User: The target is the penicillinase repressor from Bacillota: MKKLNRLPEAELTVMRAVWRLEPPVPTGAIRARLEKERPWNLSALQTLLARLTERGFLSVGKEGRQNVYTPLVDEGEYLAFESAPFLEGRGLPGLVAALYDSRSVSREELAELRAFLDEAMGKEGDV

The starting design is this 92-residue minibinder: SEEERDYQAAEDAFSAIMRLLSESGVEYSPKLEELISKARGAIDGFEAGEVKFDKVMWNISTLLYAIADDVPEVEQDDANAIYDPFFEAIYQ

Structure prediction before any mutation:
Amino acid sequence: MKKLNRLPEAELTVMRAVWRLEPPVPTGAIRARLEKERPWNLSALQTLLARLTERGFLSVGKEGRQNVYTPLVDEGEYLAFESAPFLEGRGLPGLVAALYDSRSVSREELAELRAFLDEAMGKEGDV
Amino acid sequence: SEEERDYQAAEDAFSAIMRLLSESGVEYSPKLEELISKARGAIDGFEAGEVKFDKVMWNISTLLYAIADDVPEVEQDDANAIYDPFFEAIYQ
């Protein structure tokens, strides 16, 4: 229901960590996931989590003394939102063609896409 | 030092915010004026050793979100261009 906004990179990075974890997700688990790649200041993380909650991307609860978070916007929803401007006017085939022509996708990736579409289209026969 | 880095990051962010607002030509609402004052006060308080940097982070991010949400002359990307370097500078 809520209109999505493009997240700042720091907040998107936090959401990606949350989406990889089983909700409800404690702050410490989020930090541990993020720190696989680089150190994270706890206070900065807590500020970002509070903003994501305020913006409607997370709900916050308690387990004992610690905050726990549950995504309200899943990764697929956010990906669809981020991708929408690139589909206006050209559609999905046009976007794929542009990525292929620019060498941003490989023939192997196109074959994987075709296999996915074949599987998905077969299942749609059950409408 | 970590404190000097944090203070400089906050000053840089606040200066960028004020420049963005000046270039937008927007007339400040009472809410925006209050948020500007709170962000400035938090930065000054941190320099004076009176408040923790958490308060600075909260007030700067609150101000940036209010600008992105309430100032139609400012695009989300313009606000994010200040937000991202600020938080990147302090993640260390």

Where do they meet?

Reply: Binder helices 3 and 4 cover the target's stretch from Arg6 to Glu11, its loop around Arg38 and Trp40, and its helical residues from Ser43 to Arg55. All structures and changes in binding here come from computation, not measurement. Each round is compared with the reference, the best design so far.

User: Round one is Tyr83 to Ala. This helix 4 tyrosine rests against the target's Pro8, Glu11 and Leu48, hydrogen-bonding to Glu11. What happens?

Reply: The variant is a far poorer predicted binder, with no reliable placement on the target. Alanine probably leaves a gap, and it cannot supply that hydrogen bond.

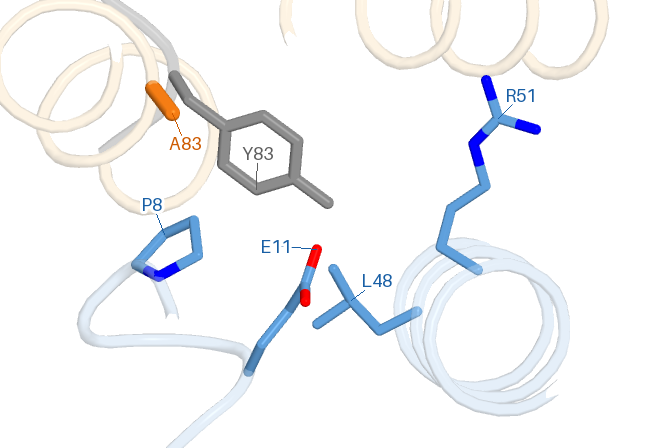
Tyr83 to Ala beside target Pro8, Glu11 and Leu48, with the old side chain gray, the new one orange and the target blue. Throughout, dashed lines are the polar contacts of just the one model drawn; the text counts only contacts that most of the models share.

User: What about Asp54 to Lys, in helix 3? The aspartate hydrogen-bonds to target Ser43.

Reply: Predicted binding is about unchanged, so the reference stays. Lysine bonds to target Gln46 instead, suggesting that either charge can find a polar partner here.

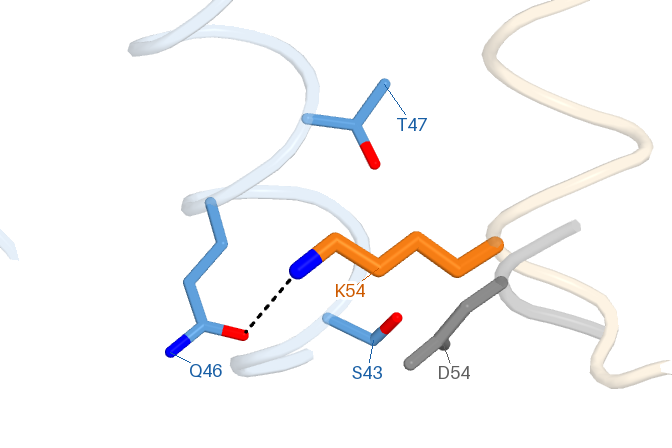
Asp54 to Lys, with target Ser43 and Gln46.

User: And Asp84 to Ser? Asp84 lies against target Pro8 and Glu9 and hydrogen-bonds to Glu9's backbone.

Reply: By the model, binding is much less likely, and the arrangement is uncertain. Aspartate suits the exposed backbone NH groups at the start of a helix, which short, neutral serine may satisfy poorly.

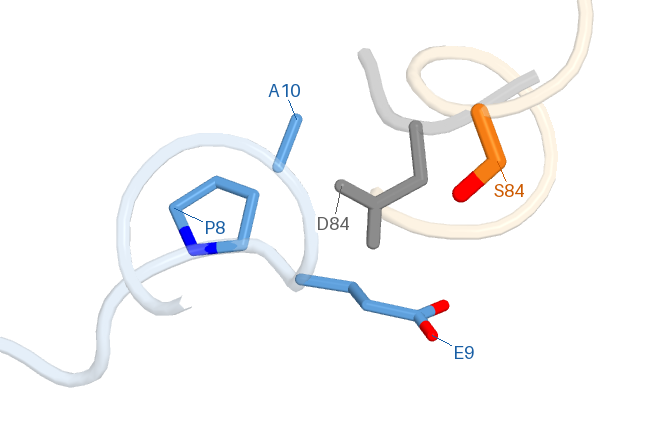
Asp84 to Ser, with target Pro8, Glu9 and Ala10.

User: Next is Phe87 to His, where the phenylalanine contacts target Thr47 and Leu48.

Reply: This gives a much poorer predicted binder without a dependable pose. Histidine's smaller, polar ring presumably suits this greasy patch less well.

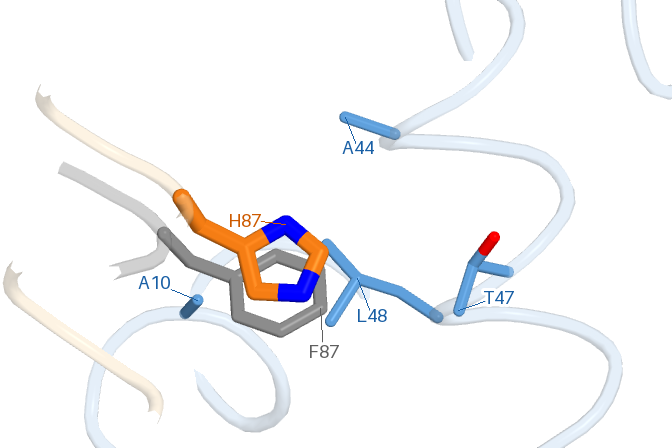
Phe87 to His, with target Thr47 and Leu48.

User: How does Tyr83 to Val fare, at the position facing target Pro8, Glu11 and Leu48?

Reply: It is a poorer predicted binder, though the drop is smaller than with alanine. Its placement is unresolved. Valine may restore some bulk, but lacks tyrosine's reach and hydroxyl.

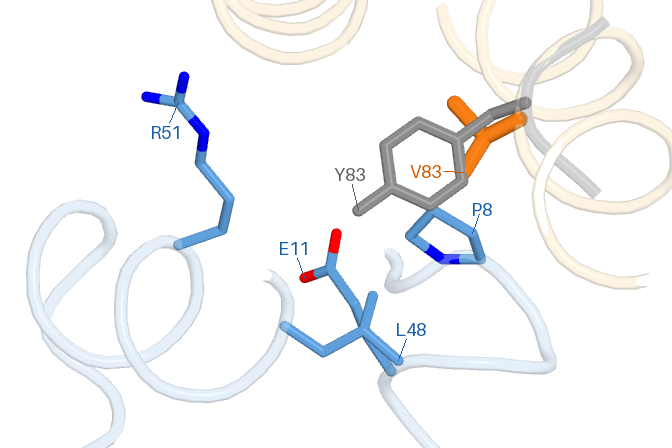
Tyr83 to Val, with target Pro8, Glu11 and Leu48.

User: Round six pairs Asp69 to Gln with Phe87 to Trp. Asp69 forms a salt bridge with target Arg55, and Phe87 meets target Thr47 and Leu48.

Reply: The model finds this pair far less likely to bind and cannot place it securely. Lost charge, an oversized ring or both could be responsible.

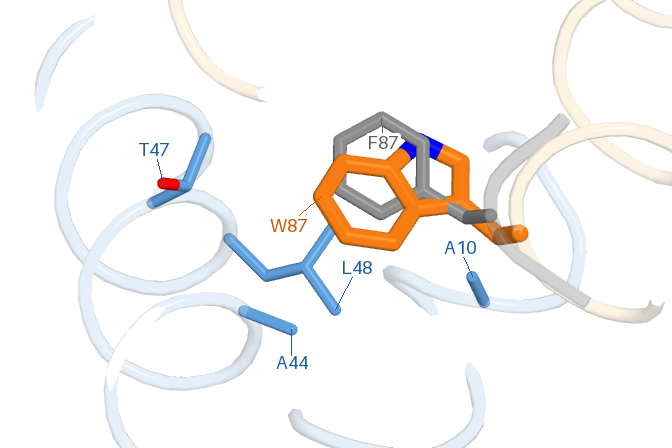
Phe87 to Trp, with target Thr47 and Leu48.

User: What of Thr62 to Phe with Asp69 to Asn? The originals hydrogen-bond to target Arg51 and pair with target Arg55, respectively.

Reply: The result is a far poorer predicted binder of uncertain orientation. Phenylalanine lacks the hydroxyl and asparagine the charge, so either arginine contact may account for it.

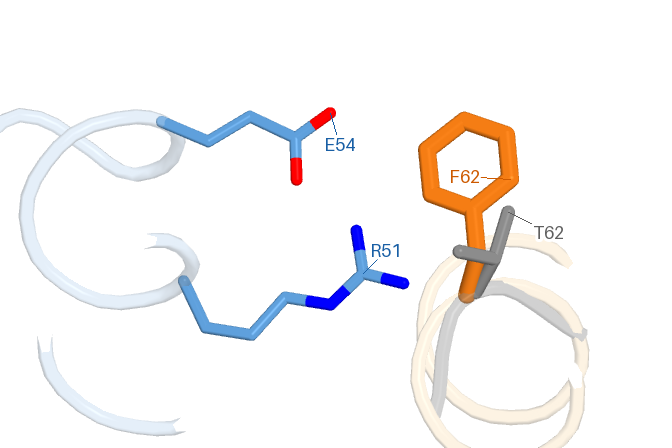
Thr62 to Phe, overlaid on the earlier pose, with target Arg51 and Glu54.

User: Then come Thr62 to Tyr and Tyr65 to Trp. Thr62 bonds to target Arg51, while Tyr65 lies against target Glu11, Arg51 and Arg55, hydrogen-bonding to Glu11.

Reply: Together they make binding much less likely in the model, and no trustworthy pose emerges. Two enlarged side chains may crowd Arg51, though their effects cannot be separated.

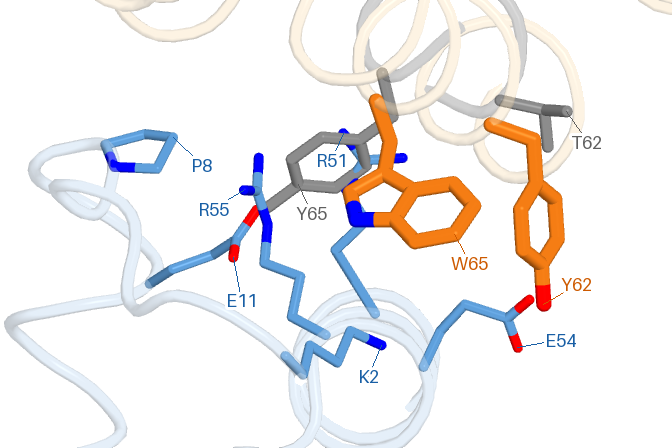
Thr62 to Tyr and Tyr65 to Trp, with target Glu11, Arg51 and Arg55.

User: And Ser61 to Glu? The serine also hydrogen-bonds to target Arg51.

Reply: That is a much poorer predicted binder, with no settled placement. Glutamate complements arginine's charge, but may be too long for this space.

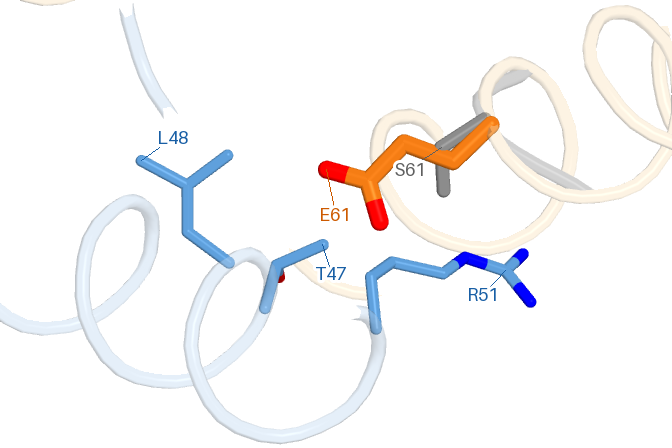
Ser61 to Glu, overlaid on the earlier pose, with target Thr47, Leu48 and Arg51.

User: Round ten combines Asp84 to Gly and Tyr91 to Ser. Asp84 holds target Glu9's backbone, and Tyr91 touches target Ala10, Arg38, Trp40, Ala44 and Leu48.

Reply: Binding becomes far less likely by the model, and the pose is doubtful. Losing Asp84 could suffice, judging from round three, so this says little about position 91.

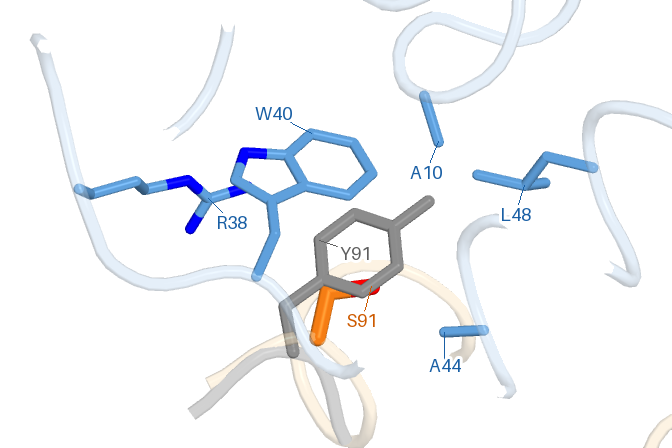
Tyr91 to Ser, overlaid on the earlier pose, with target Arg38, Trp40 and Leu48.

User: What about Gln76 to Phe with Asp84 to Glu? Gln76 only grazes target Asn5 and Arg6, while Asp84 sits against target Pro8 and Glu9.

Reply: This is a poorer predicted binder, lacking a clear pose. Glutamate keeps the charge but may overshoot the backbone, and the phenylalanine could also contribute.

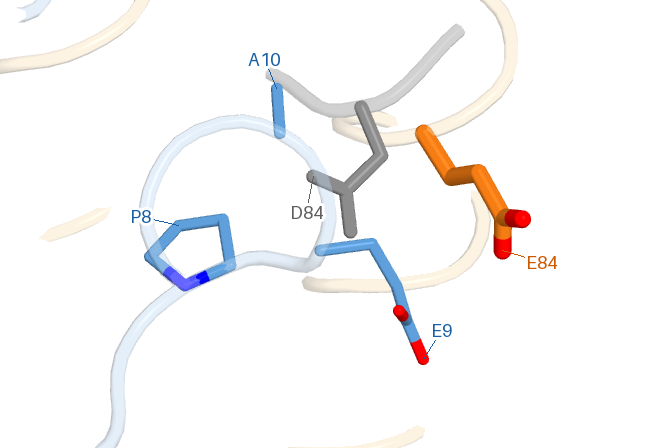
Asp84 to Glu, with target Pro8, Glu9 and Ala10.

User: Next are Ser61 to Thr and Tyr91 to Glu. Ser61 bonds to target Arg51, and Tyr91 spans target Ala10, Arg38, Trp40, Ala44 and Leu48.

Reply: The pair makes a better predicted binder and becomes the reference. Thr61 keeps the Arg51 bond. Glu91 lies against Arg38 and Trp40 and forms a salt bridge with Arg38, which binder Glu88 gives up. Binder Tyr65 also loses its packing against target Glu11. The new charge pairing or threonine's extra methyl may help, but neither is tested alone.

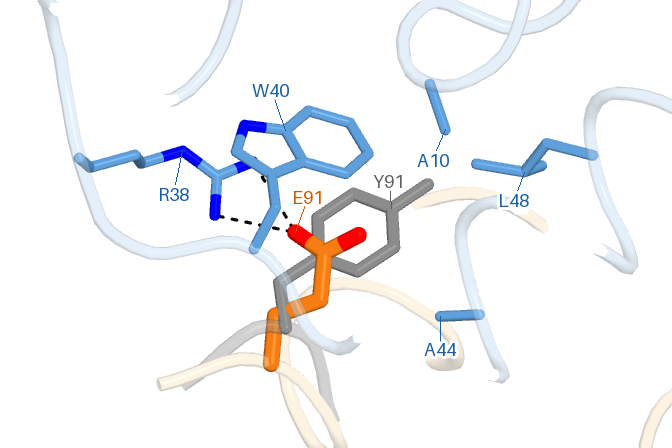
Tyr91 to Glu, with target Arg38 and Trp40.

User: How does Asp84 to Ser do on this reference? The aspartate now bonds to the backbone of both target Glu9 and Ala10.

Reply: It is again a far poorer predicted binder that cannot be reliably positioned. Serine probably cannot replace that double grip.

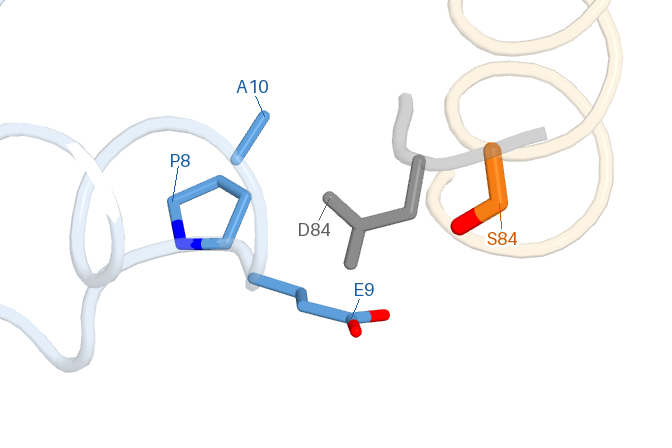
Asp84 to Ser, with target Pro8, Glu9 and Ala10.

User: And Thr61 to Asn with Thr62 to Asp? Both threonines hydrogen-bond to target Arg51.

Reply: The model rates binding much less likely and leaves the arrangement unresolved. Both replacements are polar, so shape may matter around Arg51, though either could be at fault.

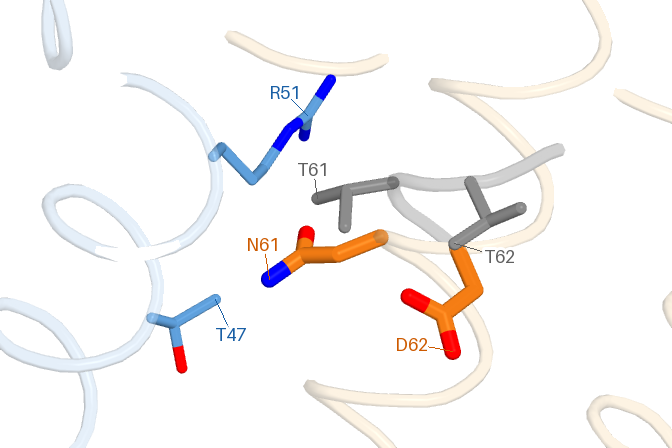
Thr61 to Asn and Thr62 to Asp, with target Thr47 and Arg51.

User: Round fifteen is Tyr65 to Phe with Glu91 to Arg. Tyr65 hydrogen-bonds to target Glu11, and Glu91 pairs with target Arg38.

Reply: A far poorer predicted binder results, with no credible pose. One replacement removes a bonding hydroxyl and the other brings like charges together. Either might explain the drop.

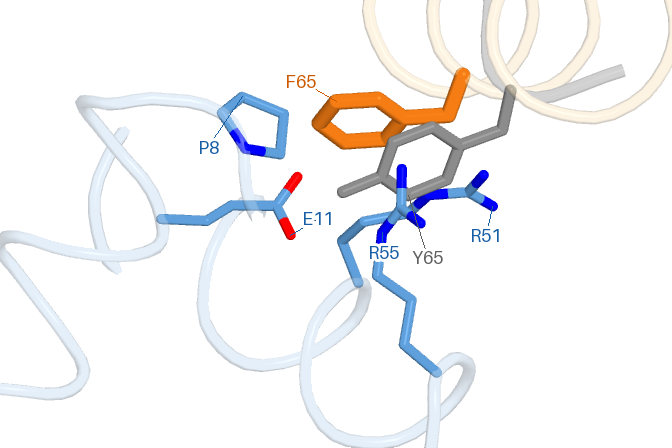
Tyr65 to Phe, with target Glu11, Arg51 and Arg55.

User: What does Asp69 to Gln do alone, at the salt bridge to target Arg55?

Reply: The design is much less likely to bind, by the model, and its placement is unclear. This points to the charge, whose loss could also explain rounds six and seven.

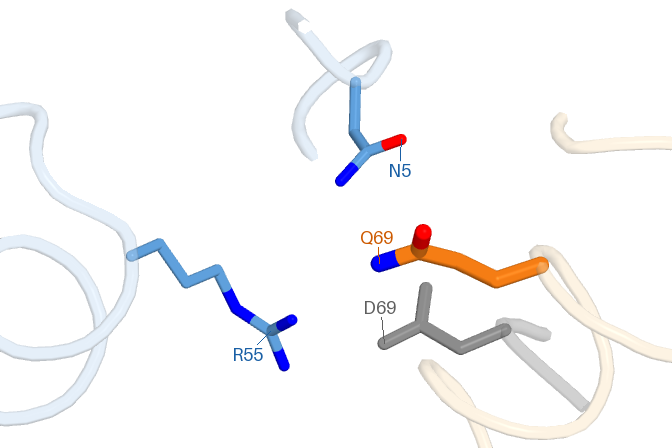
Asp69 to Gln, with target Asn5 and Arg55.

User: And Asn80 to Phe? This helix 4 asparagine touches target Pro8.

Reply: It yields a better predicted binder, which is carried forward. Phe80 covers target Arg6, Leu7 and Pro8, and binder Tyr65 regains its packing against target Glu11. The broad ring plausibly buries more of this loop.

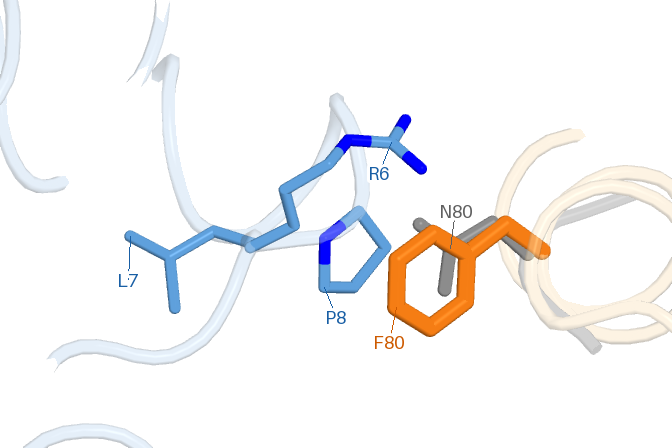
Asn80 to Phe, with target Arg6, Leu7 and Pro8.

User: What about Pro85 to Glu? The proline, also in helix 4, has no lasting contact with the target.

Reply: The model finds this more likely to bind, making it the new reference. Glu85 has no lasting contact either, but binder Glu91 now touches target Asn41 and hydrogen-bonds to its backbone. Removing proline may let the helix form more regularly, an indirect effect the contacts cannot establish.

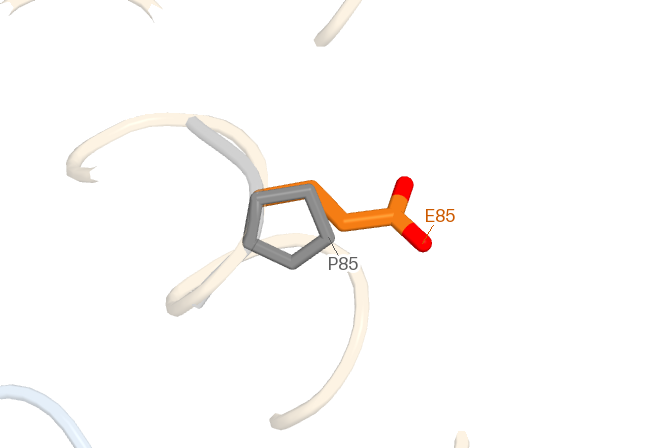
Pro85 to Glu, with no target residue near enough to draw.

User: How does Phe87 to His fare here, with the phenylalanine against target Ala10, Ala44 and Leu48?

Reply: It is a much poorer predicted binder, so the reference stands. His87 keeps Ala10 and Leu48 but loses Ala44, while binder Tyr65 gains a hydrogen bond to target Arg55. As before, a polar ring seems ill suited to this hydrophobic patch.

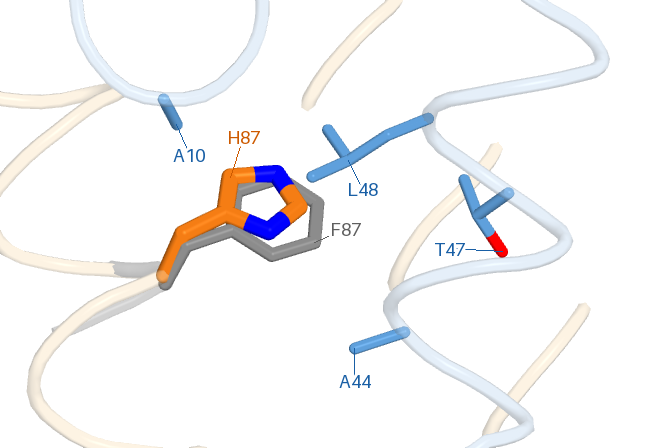
Phe87 to His, with target Ala10, Ala44 and Leu48.

User: Which design comes out best, and what does this target want?

Reply: The best carries Ser61 to Thr, Asn80 to Phe, Pro85 to Glu and Tyr91 to Glu. It is a far better predicted binder than the start, with a confidently modelled interface: SEEERDYQAAEDAFSAIMRLLSESGVEYSPKLEELISKARGAIDGFEAGEVKFDKVMWNITTLLYAIADDVPEVEQDDAFAIYDEFFEAIEQ

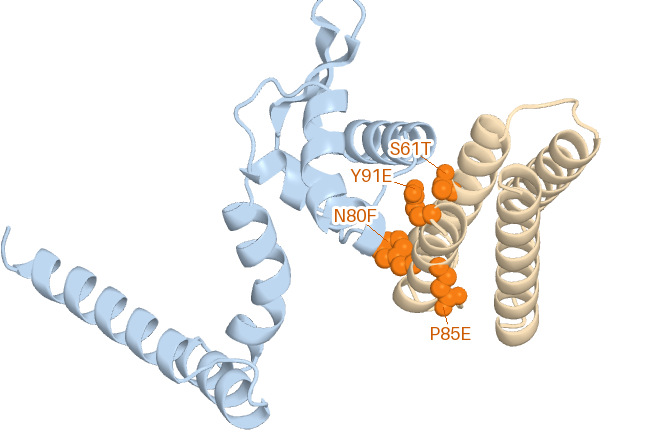
The final complex, with the target pale blue, the binder pale orange and the changed side chains as orange spheres.

The predictions favor aromatic residues on binder helix 4: Phe80 over target Arg6 to Pro8, Tyr83 reaching target Glu11, and Phe87 against target Ala10, Ala44 and Leu48. They also favor Asp84 at the backbone of target Glu9 and Ala10, Asp69 opposite target Arg55, and glutamate over proline at binder position 85.

With evidence mostly from paired replacements, they support small hydroxyl side chains at binder positions 61 and 62 beside target Arg51, Tyr65 bonding to target Glu11, and Glu91 near target Arg38. Binder position 54 accepts either charge tried, while the contacts of binder Met57, Trp58 and Asp77 remain untested.

The changes to avoid, by these predictions, are shrinking Tyr83, making position 87 polar, removing the charge at 69 or 84, and putting long or bulky side chains at 61 and 62.